The binder covered a patch of a NUDIX hydrolase from an unclassified Amnibacterium, made up mainly of one face of a helix and the loop that follows it. Acidic side chains flanked an exposed tryptophan and a few aliphatic residues there. The binder was a nanobody of 126 residues, numbered sequentially along its chain rather than by an antibody scheme. All structures and binding effects described here were predicted by computation, not measured in a laboratory.

Target sequence: MTGERLVREAARVLLVDEADRVLLIEGFDPAATELGTWWITPGGGRDAGEDPEQAAIREVWEETGLVLEGVTGPLWHRTTVFPFDGDVVEQTEDFFCARTPNFEPAGAALTDLEHRSTVRMRWWTLPEIEATDARVFPETLADLLRHALRRLPAG

Starting nanobody: QVQLVESGGGPVEAGGSLRLSCAASGRTSEIAAVAWFRQAPGKEREFLSVLFWSVDTTSIADSVKGRFTMSRDPAKITVYLQMNGLKPEDTAVYYCAAVRRGSIGGIIRSSDIDDWGQGTQVTVSS

In silico complex, binder last:
């Protein structure tokens, strides 16, 4: 452990469509492109004065264009540490879920870093998540999606 | 119908401040979010900020982050855009817009919004 750490609080959302698929965002670390890409749920850091639900709703809009009226959860709270863009990030995360009709996501207000590190977005089925060799985060996403499906009304 | 009326525009010197207001009336219970846009002469409408009605949080476009902030009067259906450090490039007609609950798409783009105000002119002189 050396160097500076960035400490962040974040909210993430399992957006689930009517066919029980979850939206994931493919990204990469622009400071370490040799590591390849990975897939994560929409979400990001809380702004000053936001609670996790506020952050969840704002981040979903910024990254996908979808305006949610609310979220269910949190389903899970964790702390993770990872390198990104030349920093070591220590991030606590609250995971929420929400049901939505399927839509074609488009970033509405991506940050400069998100523009530099985002590849595409895709709807994933539970079997795809379980079978993939791709890096998908959180590592427990399949179980988290099962939890979300129990909490959400049928699509 | 949601009706929106902007006010607070006018001339201002570079470096100055203005606060724009957007008063909503009519079927205001249908509002999911309210956004500010601007349109400079010869340009397309530019998104500036959005306030999410259910949770009172905002998102601000990078081009104006740090200078503009958005807020809401919880006692009224009025939203504000506080504009500080104004530059000649900020000269535009400023519009507020409402996104209705349950709208298909739910995405805030000018082409997808049905409820717009009339606009208020902001002119920043050097």
């Amino acid at each position: 452990m050396t160097g500076e750490r960035l400490v962040r609080e974040a909210a993430r959302v399992l957006l689930v469509d009517e066919a029980d698929r979850v939206l994931l965002i493919e990204g990469f670390d622009p400071a370490a492109t040799e590591l390849g890409t990975w897939w994560i749920t929409p979400g990001g850091g809380r702004d000053a004065g936001e609670d996790p639900e506020q952050a969840a709703i704002r981040e979903v809009w910024e990254e996908t264009g979808l305006v949610l009226e609310g979220v269910t959860g949190p389903l899970w709270h964790r702390t993770t540490v990872f390198p990104f863009d030349g920093d070591v990030v220590e991030q606590t995360e609250d995971f929420f879920c929400a049901r939505t009709p399927n839509f074609e996501p488009a970033g509405a207000a991506l940050t400069d870093l998100e523009h530099r590190s985002t590849v595409r977005m895709r709807w994933w089925t539970l079997p795809e998540i379980e079978a993939t060799d791709a890096r998908v985060f959180p590592e427990t996403l399949a179980d988290l999606l099962r939890h979300a499906l129990r909490r959400l009304p049928a699509g | 119908q949601v009706q929106l009326v902007e006010s607070g525009g006018g001339p201002v010197e570079a470096g100055g401040s203005l606060r724009l207001s957007c008063a909503a009336s009519g079927r205001t219970s249908e509002i999911a979010a309210v956004a500010w846009f601007r349109q400079a002469p010869g340009k397309e409408r530019e998104f500036l900020s959005v306030l999410f009605w259910s949770v009172d949080t905002t998102s601000i476009a990078d081009s104006v982050k740090g200078r503009f902030t958005m807020s809401r009067d919880p006692a009224k259906i009025t939203v504000y855009l506080q504009m500080n450090g104004l530059k000649p490039e900020d000269t535009a007609v400023y519009y507020c817009a409402a996104v209705r609950r349950g709208s298909i798409g739910g995405i805030i783009r000018s082409s997808d919004i049905d409820d717009w105000g009339q606009g208020t002119q902001v002119t920043v002189s050097s």

In the starting model, the binder's Phe47, Val50, Phe52, Ser59 and Ile108 gathered around target Trp61, while its Arg101 formed a salt bridge with target Glu69. This design served as the first running best.

The first mutant changed phenylalanine 52 to tryptophan and serine 59 to glutamate, both in CDR2. Its predicted interaction lost a great deal of strength against the running best, and no reliable pose emerged. Phe52 had nestled among target Ile57, Arg58, Trp61 and Val67, and Ser59 had hydrogen-bonded to target Glu62. A larger ring may have crowded the first site, and a carboxylate may have been repelled at the second.

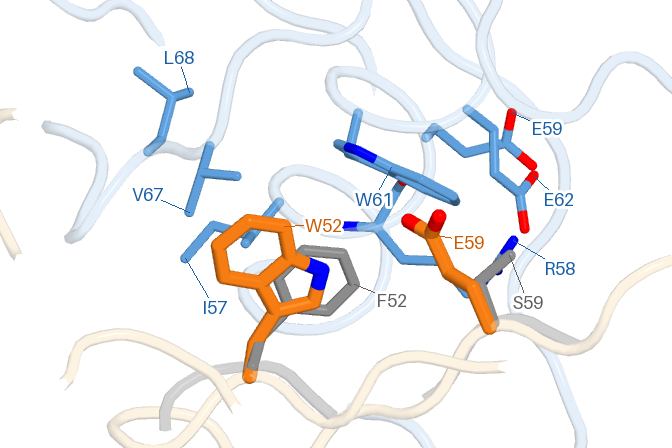
Phenylalanine 52 to tryptophan and serine 59 to glutamate, laid onto the earlier pose near target Ile57, Arg58, Trp61, Glu62 and Val67, with old side chains gray, new ones orange and target residues blue. These views use one predicted model apiece and draw its polar contacts as dashes; the text counts only contacts that most of the models share.

A mutant with aspartate 56 to glutamate and threonine 57 to proline was built from the running best. It was predicted to be much the weaker binder, and its placement was uncertain. In CDR2, Asp56 had only grazed target Gln54, whereas Thr57 had rested against it and hydrogen-bonded to target Glu50. Proline lacks that hydroxyl and restricts the backbone, so it may have distorted the loop.

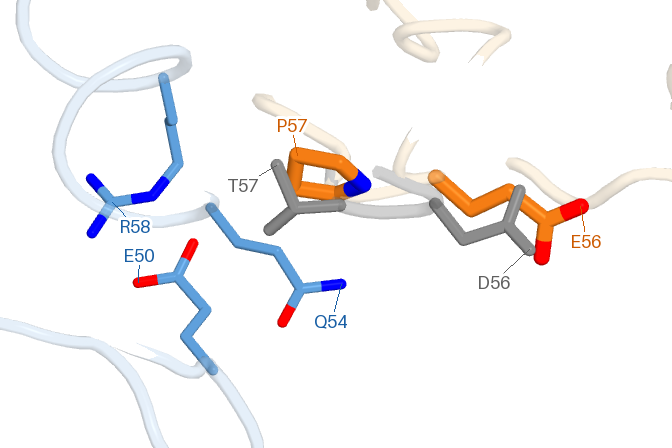
Aspartate 56 to glutamate and threonine 57 to proline, with target Glu50, Gln54 and Arg58.

Phenylalanine 52 to tryptophan, paired with isoleucine 108 to proline in CDR3, was a probable large impairment in the prediction. Both original side chains had touched target Trp61, and the mutant found no dependable pose. Tryptophan 52 had now appeared in two poor mutants, which suggested limited room, although it was never tested alone.

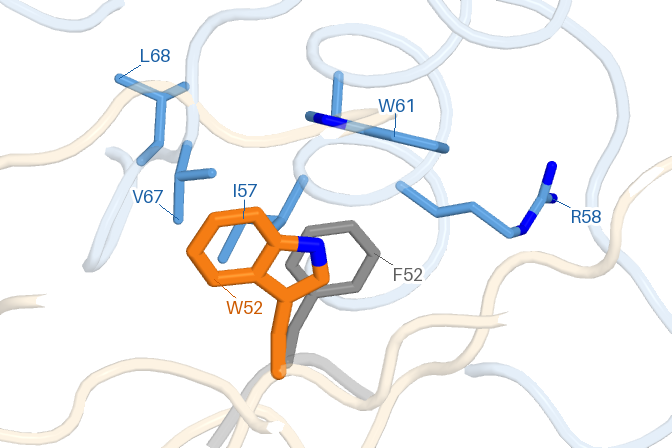
Phenylalanine 52 to tryptophan, laid onto the earlier pose beside target Ile57, Arg58, Trp61 and Val67.

Serine 54 to aspartate with glycine 106 to alanine appeared highly detrimental to predicted binding. Ser54 in CDR2 had hydrogen-bonded to the backbone of target Glu69, and Gly106 in CDR3 had brushed target Gly65 and Leu66. The mutant could not be placed with confidence. A negative charge beside Glu69 was a plausible cause, but the replacements were not separated.

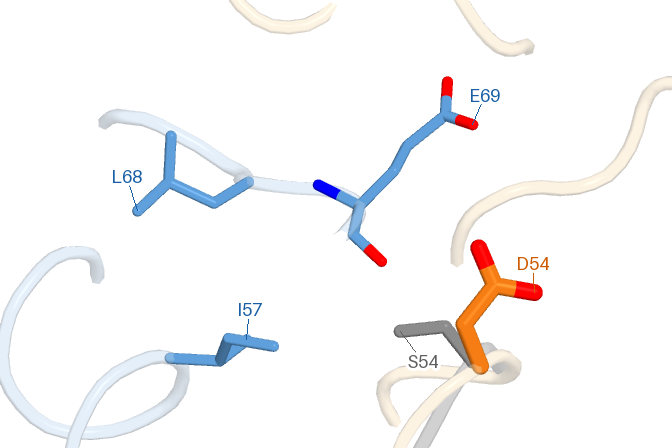
Serine 54 to aspartate, laid onto the earlier pose near target Ile57, Leu68 and Glu69.

With phenylalanine 52 to methionine alone, the binder was predicted to grip the target worse. Methionine still reached target Ile57, Arg58 and Trp61 but missed Val67, and binder Val55 no longer packed against target Gln54. CDR3 picked up contacts with target Gly65, Phe103 and Glu104, without making up the difference. The flat, rigid phenyl ring seemed to fill this site better than a flexible chain.

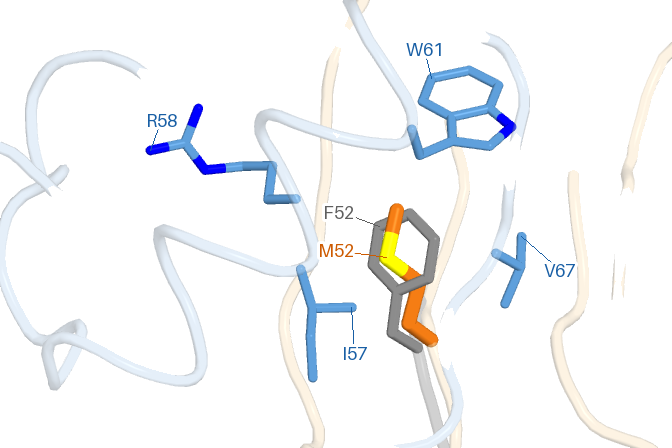
Phenylalanine 52 to methionine, with target Ile57, Arg58, Trp61 and Val67.

The form carrying serine 54 to arginine and threonine 57 to asparagine performed on a par with the running best in the prediction, and was not kept. Arg54 retained the bond to the target's Glu69 backbone and added a salt bridge with target Glu53. Asn57 retained the bond to target Glu50 and added one to the backbone of target Gln54. The extra polar contacts may have done little more than repay the cost of shedding water.

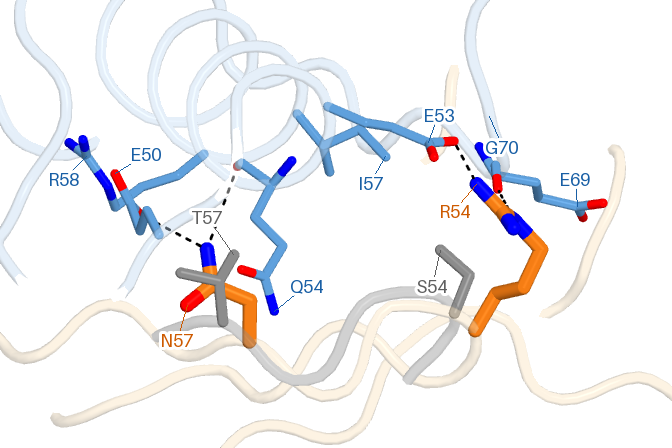
Serine 54 to arginine and threonine 57 to asparagine, with target Glu50, Glu53, Gln54 and Glu69.

With threonine 58 to leucine and serine 59 to tyrosine, the modelled interaction lost much of the running best's strength, and no convincing complex formed. Thr58 had made only glancing contact with target Arg58, but Ser59 had fitted against target Arg58, Trp61 and Glu62. A tyrosine ring was probably too bulky for that space.

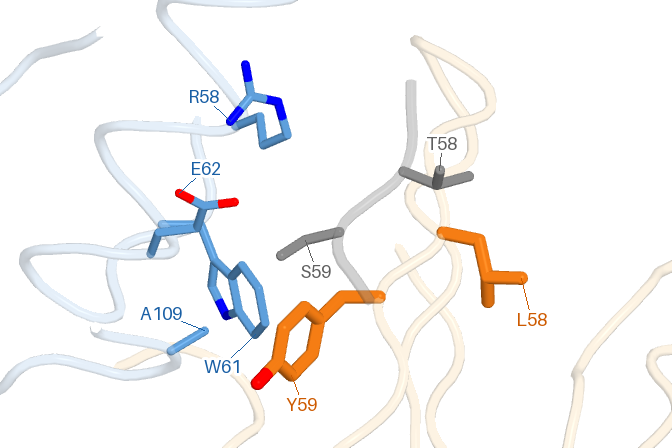
Threonine 58 to leucine and serine 59 to tyrosine, with target Arg58, Trp61 and Glu62.

The valine 55 to isoleucine mutant, also built from the running best, was predicted to be the weaker binder. Val55 in CDR2 had lain against Glu53, Gln54 and Ile57 of the target helix, with its backbone bonded to Gln54. One added carbon left the pose uncertain, which suggested a close fit.

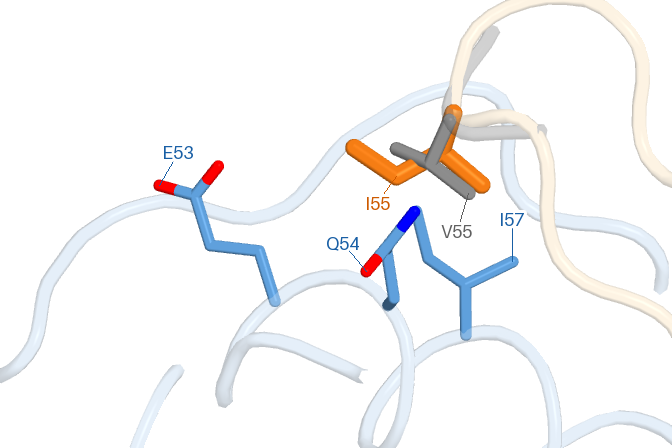
Valine 55 to isoleucine, with target Glu53, Gln54 and Ile57.

Alanine 33 to serine, in CDR1, was computed to be a probable severe impairment. Ala33 had only skimmed target Val67, and the mutant had no trustworthy pose. A hydroxyl may have been unwelcome beside that nonpolar side chain, though so faint a contact hardly explained the size of the loss.

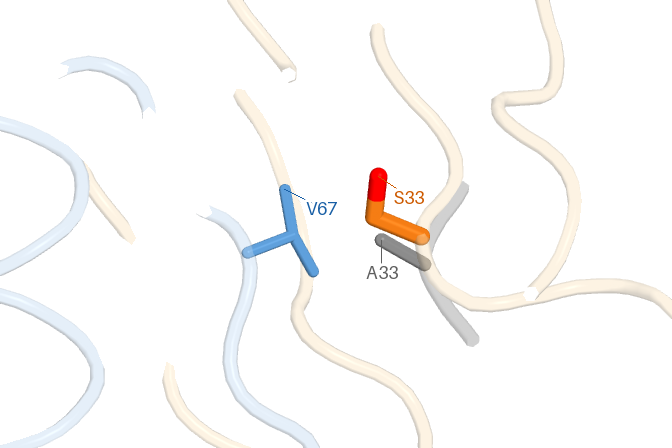
Alanine 33 to serine, with target Val67.

Glycine 106 to valine appeared beneficial to predicted binding. Glycine had scarcely reached target Gly65 and Leu66, whereas valine settled against Ala106 and Ala108 in another target loop. The branched side chain apparently supplied nonpolar surface where there had been none. This mutant became the running best.

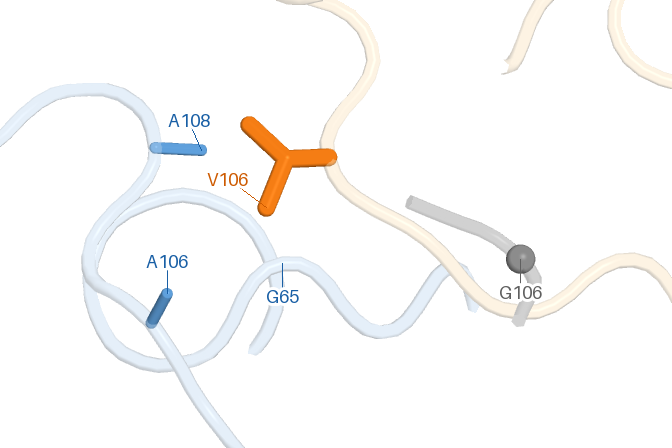
Glycine 106 to valine, with the old binder laid onto the new pose beside target Gly65, Ala106 and Ala108.

With threonine 57 to valine and isoleucine 108 to alanine, the binder was expected to grip the target far worse, and its pose was unresolved. Valine could not make threonine's hydrogen bond to target Glu50, and alanine removed most of a side chain that had touched target Trp61 and Ala108. The pairing did not reveal which loss mattered.

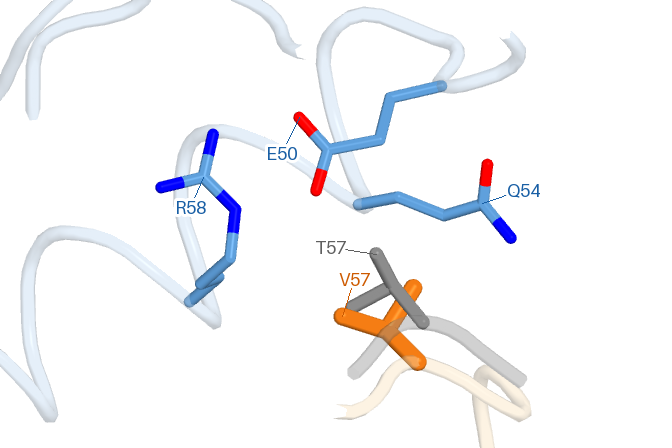
Threonine 57 to valine, with target Glu50, Gln54 and Arg58.

The form with alanine 32 to leucine and glycine 102 to serine was predicted to perform better than the running best. Leu32 in CDR1 leaned on target Val67 and Glu69, which alanine had hardly reached. Ser102 in CDR3 made no lasting contact, where glycine had grazed Glu69. Binder Gly105 also gained a backbone hydrogen bond with Val67, and Val106 met target Phe103. Leucine's reach offered the simpler explanation, but serine could have reshaped CDR3. Both were carried forward.

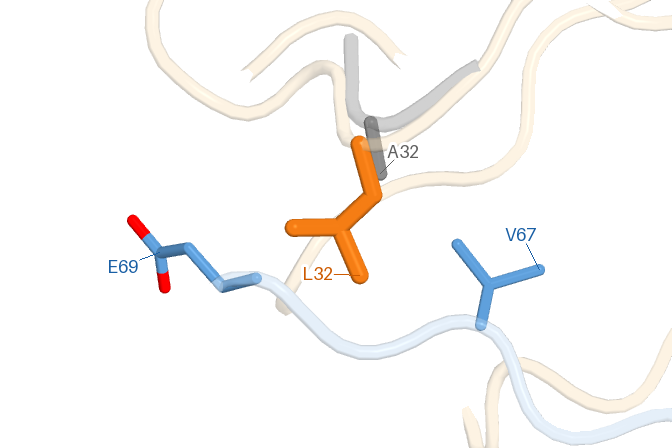
Alanine 32 to leucine, with target Val67 and Glu69.

With phenylalanine 52 to glycine and aspartate 56 to asparagine, the computed interaction fell far below the running best in strength. No credible pose remained. Asp56 had been marginal against target Gln54, so the likelier cause was the gap that glycine left among target Ile57, Arg58, Trp61 and Val67.

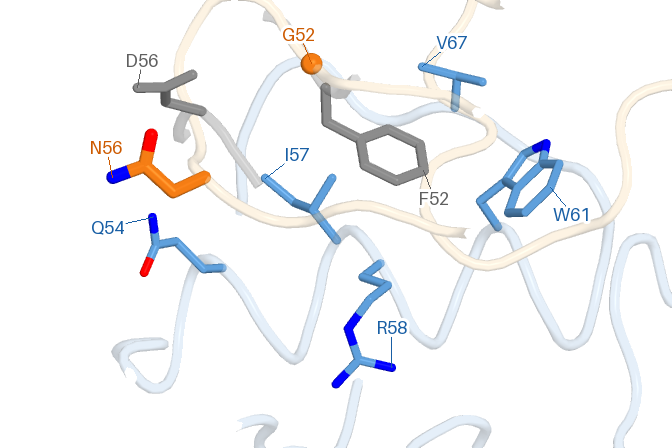
Phenylalanine 52 to glycine and aspartate 56 to asparagine, laid onto the earlier pose near target Gln54, Ile57, Trp61 and Val67.

A mutant with alanine 33 to valine and valine 34 to methionine was built from the running best. It was predicted to be much the stronger binder. Val33 turned a faint touch on target Val67 into real packing, while position 34 had no steady target contact before or after. In CDR2, Ser54 drew against target Glu69 and the Asp56 backbone bonded to target Gln54. Together with the serine result, this suggested that position 33 suited a nonpolar group, though Met34 may have helped from within the fold. Both joined the running best.

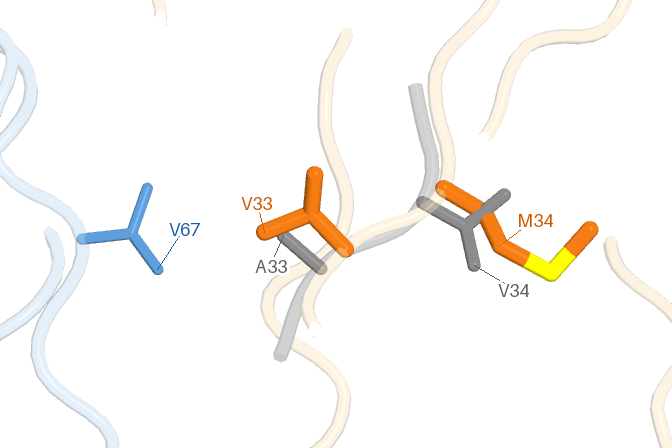
Alanine 33 to valine and valine 34 to methionine, with target Val67.

Reverting leucine 32 to alanine and valine 106 to glycine was a probable major impairment in the model. Position 32 lost target Val67 and kept only a trace of Glu69. Position 106, which by then lay against target Gly65, Leu66 and Phe103, was reduced to brushing Trp61 and Gly65. Binder Ile107 also lost its hold on Trp61 and Val67. The two side chains together seemed to support neighboring contacts as well as their own.

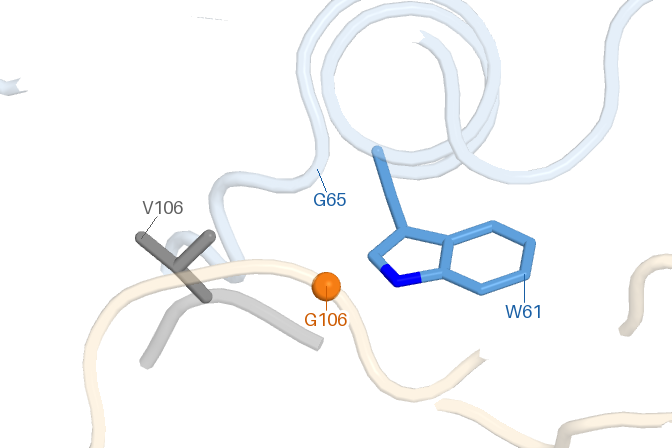
Valine 106 to glycine, with the old binder laid onto the new pose near target Trp61 and Gly65.

Serine 59 to proline with glycine 105 to tyrosine appeared very detrimental to predicted binding, leaving no well-defined pose. Proline could not supply serine's hydrogen bond to target Glu62. Gly105 had paired backbone to backbone with target Val67, a close approach that a large ring might have obstructed.

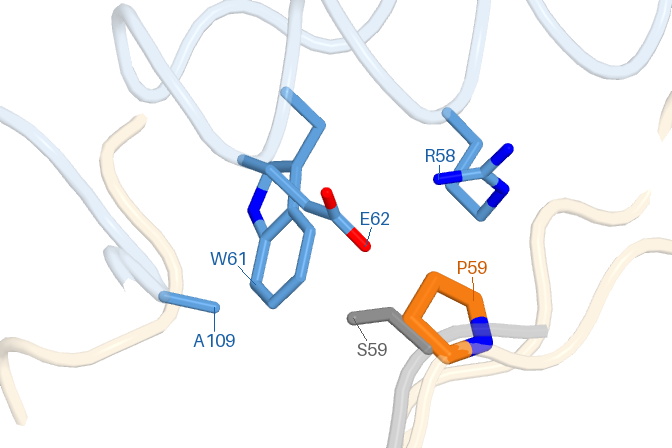
Serine 59 to proline, with target Arg58, Trp61 and Glu62.

With serine 54 to lysine and threonine 57 to valine, the binder was predicted to grip the target better. Lys54 stayed against target Glu69 but gave up the backbone hydrogen bond. Val57 traded its bond to target Glu50 for packing against Glu50, Gln54 and Arg58, while binder Phe52 lost touch with Arg58. Lysine's charge may have suited the acidic surroundings, although no salt bridge appeared. Both replacements were kept, and the result cast suspicion on alanine 108 in the earlier mutant containing valine 57.

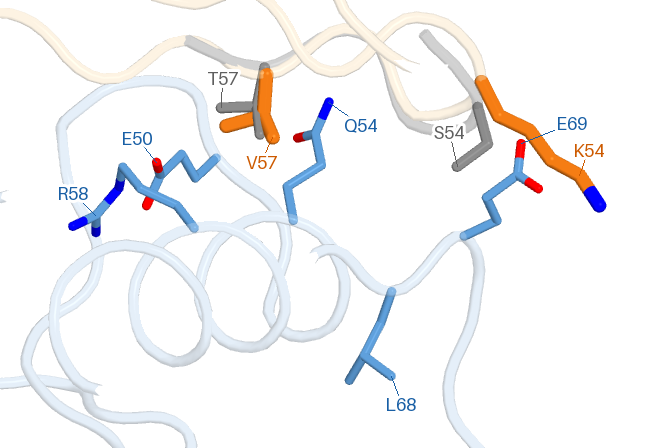
Serine 54 to lysine and threonine 57 to valine, with target Glu50, Gln54, Arg58 and Glu69.

The form with valine 106 to leucine and isoleucine 108 to leucine performed worse than the running best in the prediction. Leu106 only skimmed target Trp61 and the Gly65 to Val67 stretch, losing Phe103, and position 108 moved from target Ala106 to Trp61. Binder Val33 lost target Val67, and binder Ile104 lost target Leu66 and Phe103. Moving the branch points farther from the backbone may have unseated CDR3.

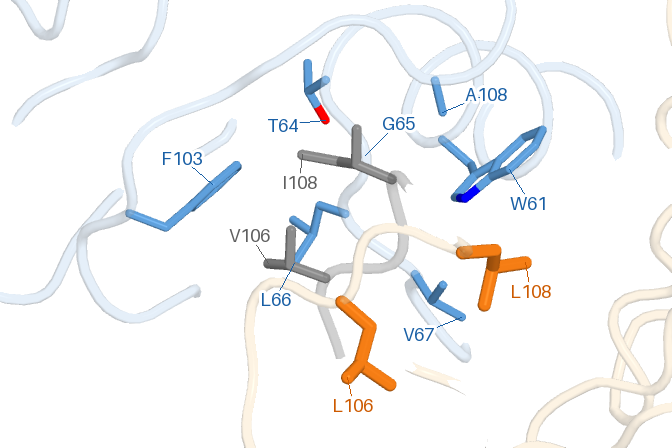
Valine 106 to leucine and isoleucine 108 to leucine, with target Trp61, Gly65, Leu66, Val67 and Phe103.

The best design overall was the mutant that introduced Lys54 and Val57, which also carried Leu32, Val33, Met34, Ser102 and Val106. It was predicted to bind far better than the start, with a confidently modelled interface.

Final nanobody: QVQLVESGGGPVEAGGSLRLSCAASGRTSEILVMAWFRQAPGKEREFLSVLFWKVDVTSIADSVKGRFTMSRDPAKITVYLQMNGLKPEDTAVYYCAAVRRSSIGVIIRSSDIDDWGQGTQVTVSS

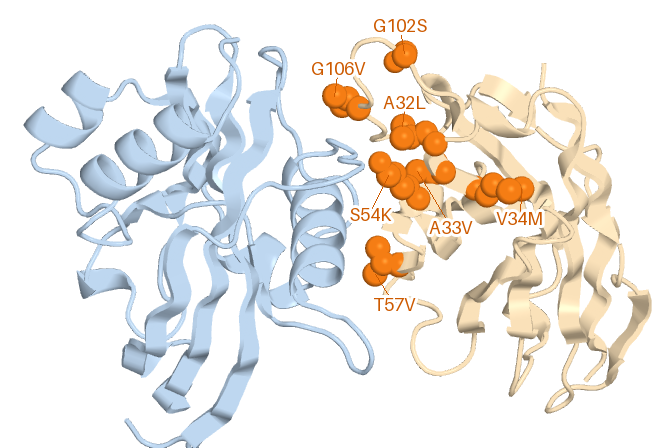
The whole final complex, with the target pale blue, the binder pale orange and side chains that differ from the start as orange spheres.

Taken together, the predictions favored closely fitted nonpolar side chains around target Trp61 and Val67. Binder Phe47, Val50 and Phe52 covered the tryptophan, and no substitute tried at position 52 matched phenylalanine. Leu32 and Val33 closed over Val67. In CDR3, Ile104 and Val106 met target Leu66 and Phe103, Ile108 met target Ala106, and Gly105 and Ile107 supplied backbone hydrogen bonds. Along the target helix, the models favored compact residues: valines at binder positions 55 and 57, and a serine at 59 bonded to target Glu62. Near target Glu69, the favored design kept Arg101 and accepted a lysine at 54.

The predictions argued against a polar group at binder position 33, a larger side chain at 55, and a return to glycine at 106. With less certainty, because the replacements came in pairs, they also disfavored acids at 54 or 59, prolines at interface positions, bulky rings at 52, 59 or 105, and trimming or rebranching the side chains at 106 and 108. Added hydrogen bonds and a salt bridge had brought no predicted gain, whereas every improvement had included new nonpolar contact.